Designing a Nanobody Against an Acylphosphatase

An aspartate juts from a beta strand of this Methanomicrobiales acylphosphatase, offering its negative charge to an approaching binder. The site continues along the strand to a proline and across to a neighboring helix. All structures and binding effects here come from computation, not experiment.

Target sequence: MERITAIARGRVQGVGYRHFVETCARATGVHGYVKNLPDGSVEMVAESSPASLSDFIRYAHARDNPGIHVEQIDVSPGPATGEYRGFRVEW

Starting nanobody sequence: QVQLVESGGGLVQAGGSLRLSCAASGFSSGAYGMAWYRQAPGKEREWVAAISSSGGSTKYADSVKGRFTISRDNAKNTVYLQMNSLKPEDTAVYYCYVRGDDFYWGQGTQVTVSA

Numbering is sequential along each chain, not by an antibody scheme. Mutations are always in the binder, and the starting nanobody is the first running best.

Is binding lower or higher after D101S and F103Y?

Prediction: Higher. In CDR3, Ser101 keeps the backbone hydrogen bond to target Ser54 but gives up the aspartate's contacts with target Arg58 and His61. Tyr103 rests on target Pro50, as phenylalanine did. These contacts do not explain the gain. Both mutations are carried forward.

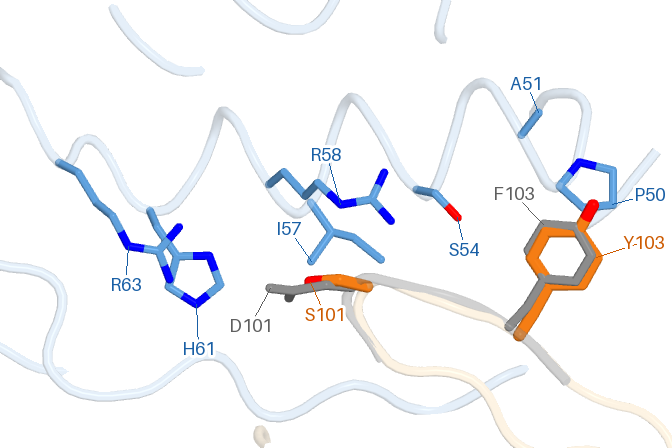
D101S and F103Y near target Pro50, Ser54 and Arg58, with old side chains gray, new ones orange and target residues blue. In every panel, a dashed line is a polar contact in that particular model; the text goes by what most predictions agree on, which may be fewer bonds.

If we introduce M34A and R99I, should we expect the binder to improve?

Prediction: Yes, improvement is expected. CDR3's Arg99 formed a salt bridge with target Glu2 and hydrogen bonds to the helix. Ile99 trades these for packing among target Ile4, Leu53, Ile57 and Pro77, a hydrophobic patch that plausibly prefers an uncharged partner. Framework Tyr37 replaces binder Tyr97 in bonding to Glu2, while CDR1 position 34 still only grazes Pro77. This pair joins the running best.

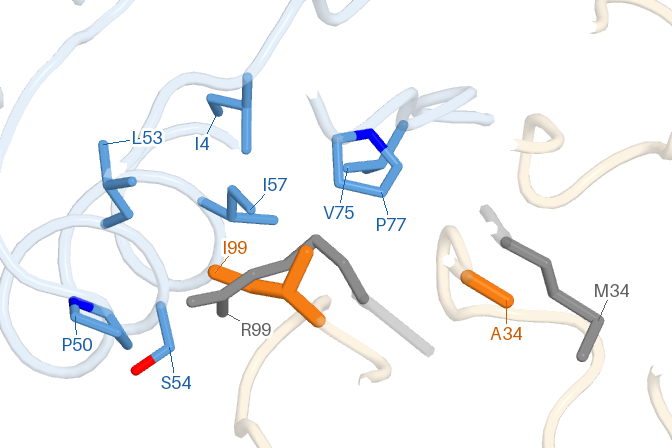
R99I and M34A with target Ile4, Leu53, Ile57 and Pro77.

Is binding lost with A35L and D102E?

Prediction: Yes, it declines sharply. In CDR1, Leu35 reaches target Gly78 as well as Pro77, but binder Trp47 loses Gly78 and binder Tyr97 loses Pro77. The larger side chain may crowd out its neighbors. CDR3 position 102 remains peripheral. The pair is dropped.

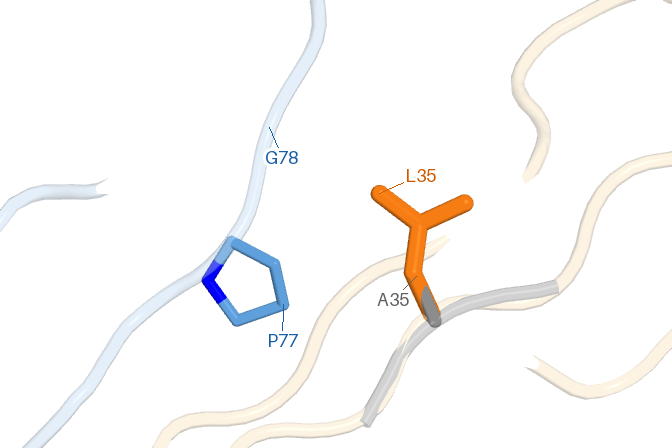
A35L beside target Pro77 and Gly78.

Rank A31P with S53T against the running best: which binds more strongly?

Prediction: Neither; they look equivalent. CDR1 position 31 has no lasting target contact either way. In CDR2, Thr53 swaps a side-chain hydrogen bond to target Asp74 for packing, while preserving the backbone bonds to Asp74 and Val75. The running best stands.

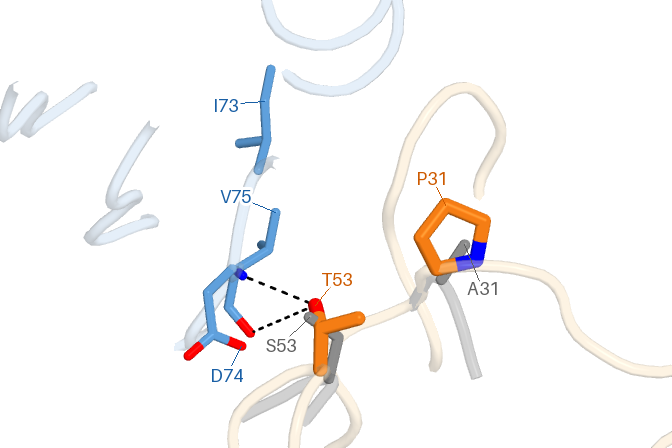
S53T and A31P with target Asp74 and Val75.

Is the effect of S53D and G100S on affinity positive, negative, or null?

Prediction: Strongly negative. Asp53 keeps the backbone bonds but replaces a hydroxyl that bonded to target Asp74 with a like charge, so repulsion is a likely cause. CDR3's Ser100, like the glycine, only brushes target Ser54 and Ile57. Neither is kept.

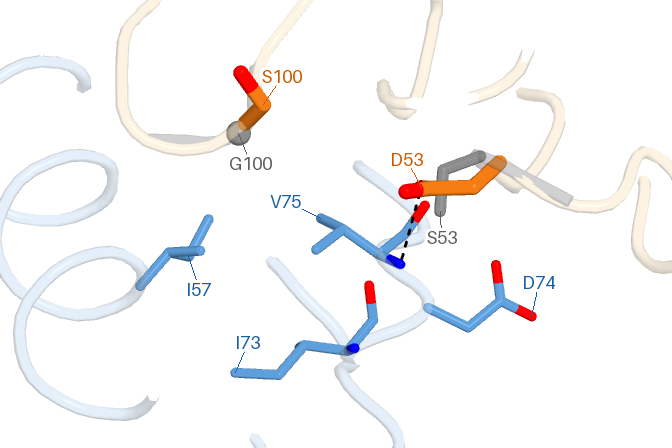
S53D and G100S with target Ile57, Asp74 and Val75.

If the running best acquires S52L and S101H, which way does binding move?

Prediction: Far downward. The candidate cannot be placed reliably, so its contacts are unknown. CDR2's Ser52 lay beside target Asp74 to Ser76, and Ser101 against target Arg58. Either larger replacement might fit poorly, and both are discarded.

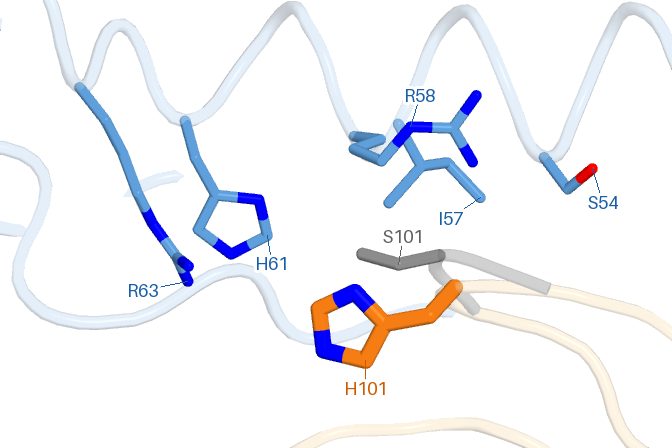
S101H laid onto the earlier design's pose, near target Arg58 and His61.

Is binding lower or higher after A34S and D102L?

Prediction: Lower. Position 34 still skims target Pro77, and position 102 target Ser54. Framework Arg45 even gains a salt bridge with target Glu2, so the contacts leave the decline unexplained. The candidate is set aside.

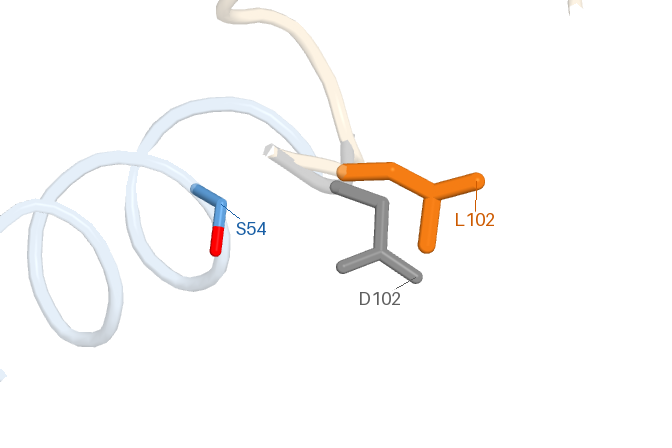
D102L near target Ser54.

Should we expect A34S with S101D to improve the binder?

Prediction: No, expect no meaningful change. Asp101 retains the contacts with target Arg58 and adds a salt bridge to target Arg63, with no net benefit. Ser34 remains marginal, and its apparent tolerance here casts suspicion on D102L in the previous candidate. Nothing is carried forward.

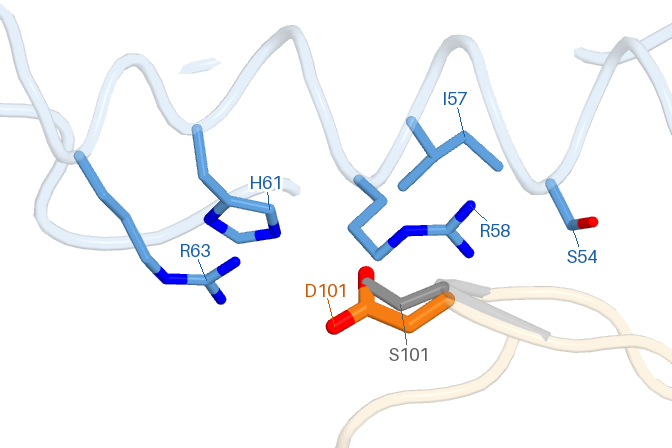
S101D with target Arg58 and Arg63.

Is binding lost with S52T and S101R?

Prediction: Yes, it declines. Arg101 packs against target His61 but brings positive charge close to target Arg58 and Arg63, which probably repel it. Thr52 presses on target Asp74 and Ser76, while binder Ser53 loses its side-chain bond to Asp74. Either mutation could contribute, and neither stays.

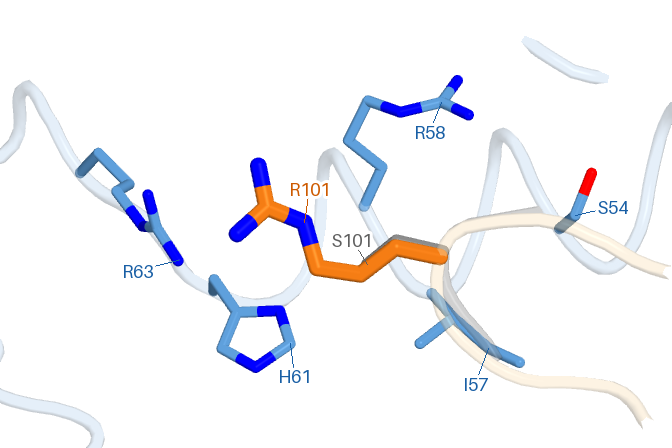
S101R with target Arg58, His61 and Arg63.

Which binds more strongly, the running best or a candidate with A34V, A35S, S54G and Y103T?

Prediction: The running best, by a wide margin. Ser35 loosens the packing on target Pro77, CDR2's Gly54 has no hydroxyl for target Asp74, and Thr103 touches target Pro50 but no longer Ala51. Val34 stays marginal. The small losses may add up, and all four are dropped.

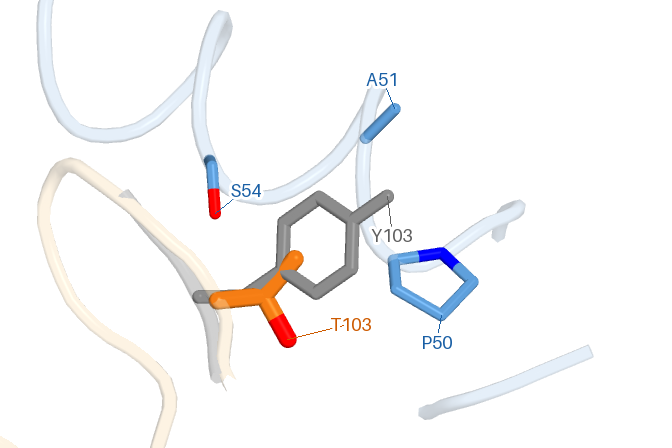
Y103T with target Pro50, Ala51 and Ser54.

Is the effect of S53T, S54T, G56S and K59S on affinity positive, negative, or null?

Prediction: Positive. All four lie in CDR2. Thr53 again exchanges a hydrogen bond for packing on target Asp74. Thr54 keeps its bonds to Asp74 while packing against it and target Gln72. Binder Ser56 and Ser52 gain bonds to Asp74, and position 59 stays out of steady contact. Surrounding a carboxylate with hydroxyl donors plausibly helps, though no single mutation can be credited. All four enter the running best.

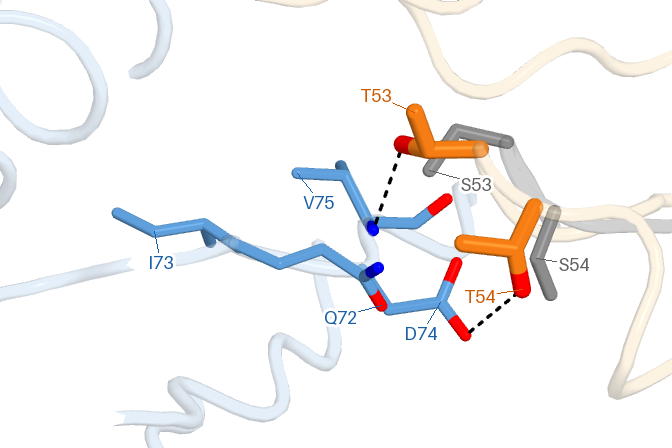
S53T and S54T with target Gln72, Asp74 and Val75.

Which way does binding move with S28T, T53S, I99V and Y103F?

Prediction: Steeply downward. Val99 keeps only target Pro77, losing Ile4, Leu53, Ser54 and Ile57. Phe103 picks up part of that patch, but binder bonds to target Glu2 and Arg58 disappear. Ser53 regains its side-chain bond to target Asp74, and CDR1's Thr28 makes no steady contact. An underfilled patch is the likeliest explanation. The running best is unchanged.

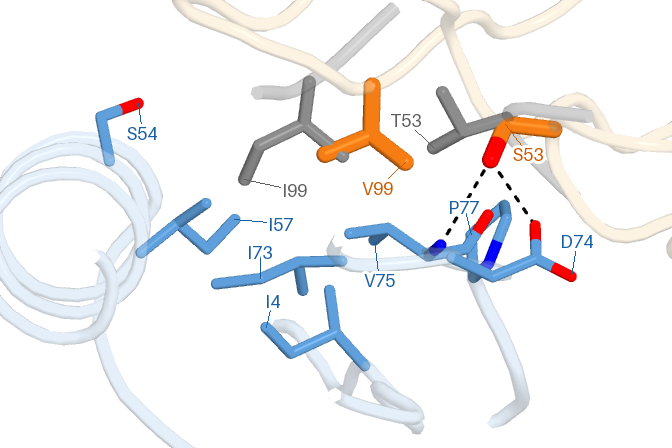
I99V and T53S with target Ile4, Ile57, Asp74 and Pro77.

Is binding lower or higher after A34Y, A50F, S57I and S101R?

Prediction: Much lower, and no dependable pose emerges. Aromatic rings replace Ala34, which grazed target Pro77, and CDR2's Ala50, which packed on it. Isoleucine replaces a CDR2 serine near target Ser76, and arginine returns to the position facing target Arg58. Crowding or repulsion could be responsible. None is retained.

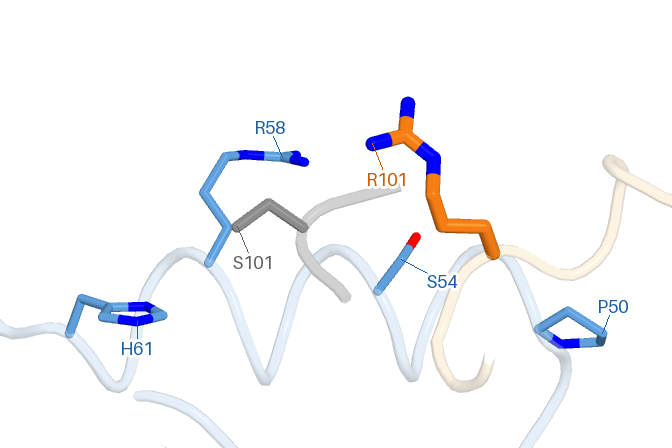
S101R laid onto the earlier design's pose, near target Arg58 and His61.

If we introduce A35G and G100A, should we expect improvement?

Prediction: No, expect a large decline. Gly35 lacks the methyl that met target Pro77. Ala100 hardly touches the target, yet neighboring Ile99 loses target Ile4 and Ser54, suggesting a shifted loop. The pair is discarded.

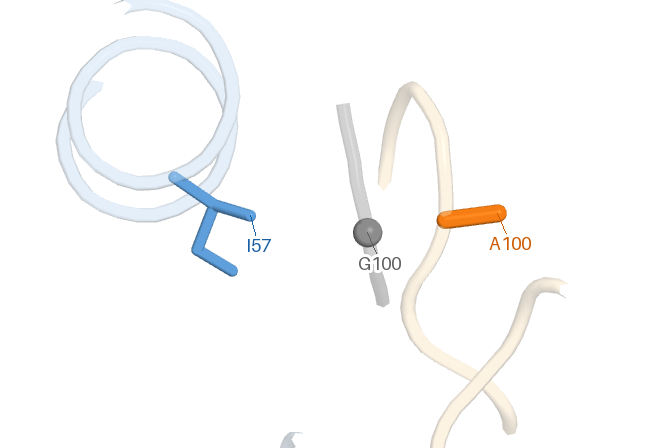
G100A near target Ile57.

Is binding lost with T53D and D102L?

Prediction: Yes, it falls substantially. Asp53 again sets a negative charge beside target Asp74, and the backbone-to-backbone bond with target Val75 disappears. Leu102 remains peripheral. Each substitution has appeared in an earlier weakened candidate, so both are suspect and neither is kept.

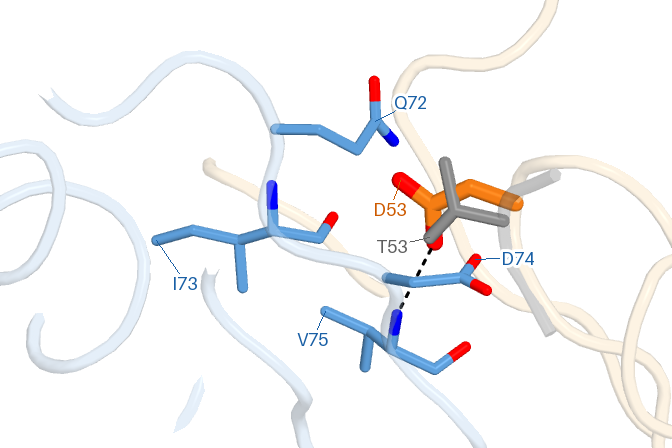
T53D with target Gln72, Asp74 and Val75.

Rank S101D with Y103H against the running best: which binds more strongly?

Prediction: Neither; they appear about equal. Asp101 adds a hydrogen bond to target His61 and a salt bridge to target Arg63. His103 preserves the packing on target Pro50 and Ala51 and bonds to target Ser54. The cost of drawing polar groups out of water may offset these additions. The running best stands.

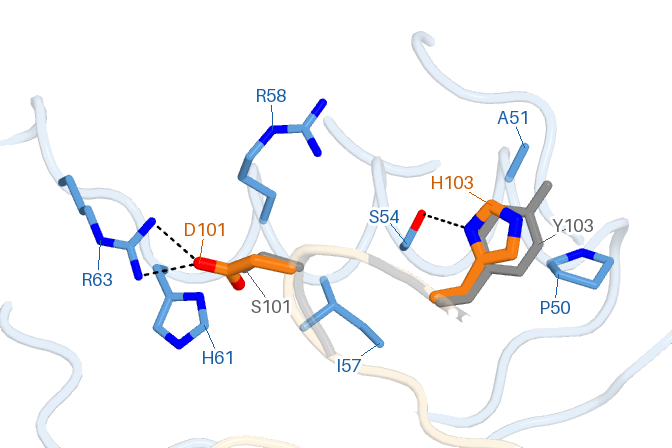
S101D and Y103H with target Pro50, Ser54, His61 and Arg63.

Is the effect of Y97P and Y103F on affinity positive, negative, or null?

Prediction: Strongly negative, with the pose left uncertain. Proline removes the CDR3 ring that lay on target Pro77 and may distort the binder's backbone. It is the likelier culprit, since Phe103 packed on target Pro50 in the starting design. Both are dropped.

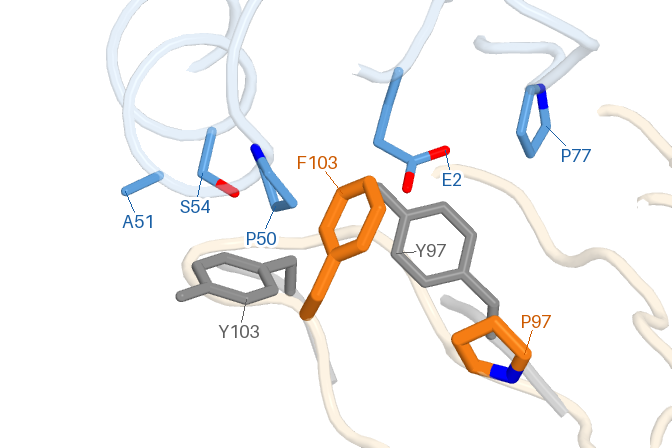
Y103F and Y97P with target Glu2, Pro50 and Pro77.

If the running best acquires T53R and Y97S, where does binding go?

Prediction: Far down, again without a reliable pose. Arginine could complement target Asp74 in charge but may be too long for the place threonine fills, while Ser97 removes the ring from target Pro77. Neither is adopted.

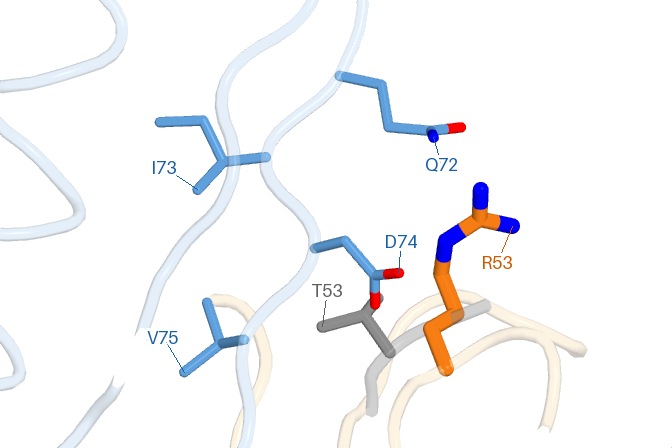
T53R near target Gln72, Asp74 and Val75.

The best design overall carries M34A, S53T, S54T, G56S, K59S, R99I, D101S and F103Y. It is predicted to bind far better than the start, with a confidently modelled interface.

Final nanobody sequence: QVQLVESGGGLVQAGGSLRLSCAASGFSSGAYGAAWYRQAPGKEREWVAAISTTGSSTSYADSVKGRFTISRDNAKNTVYLQMNSLKPEDTAVYYCYVIGSDYYWGQGTQVTVSA

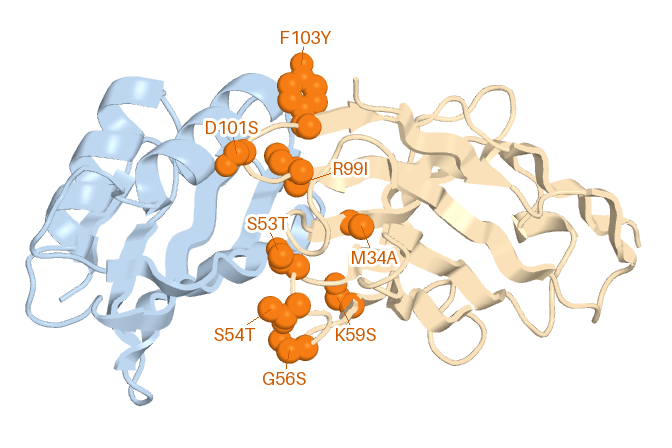
The final complex, with the target pale blue, the binder pale orange and side chains that differ from the start as orange spheres.

What does this target want from a binder? At target Asp74, the predictions favor small hydroxyl side chains at binder positions 52, 53, 54 and 56, with the backbone of 53 paired to target Val75. They favor isoleucine at 99 for the patch of target Ile4, Leu53 and Ile57. Around target Pro77, they favor alanines at 35 and 50 alongside aromatic Trp47 and Tyr97, with binder Tyr37 bonding to target Glu2. Along the helix, serine or aspartate at 101 suits target Arg58, and a ring at 103 covers target Pro50 and Ala51.

Because every candidate combines mutations, the cautions are inferences. The predictions argue against aspartate at 53, arginine at 101, leucine at 102, shortening Ile99, replacing Ala35 or Gly100, and removing the ring at 97.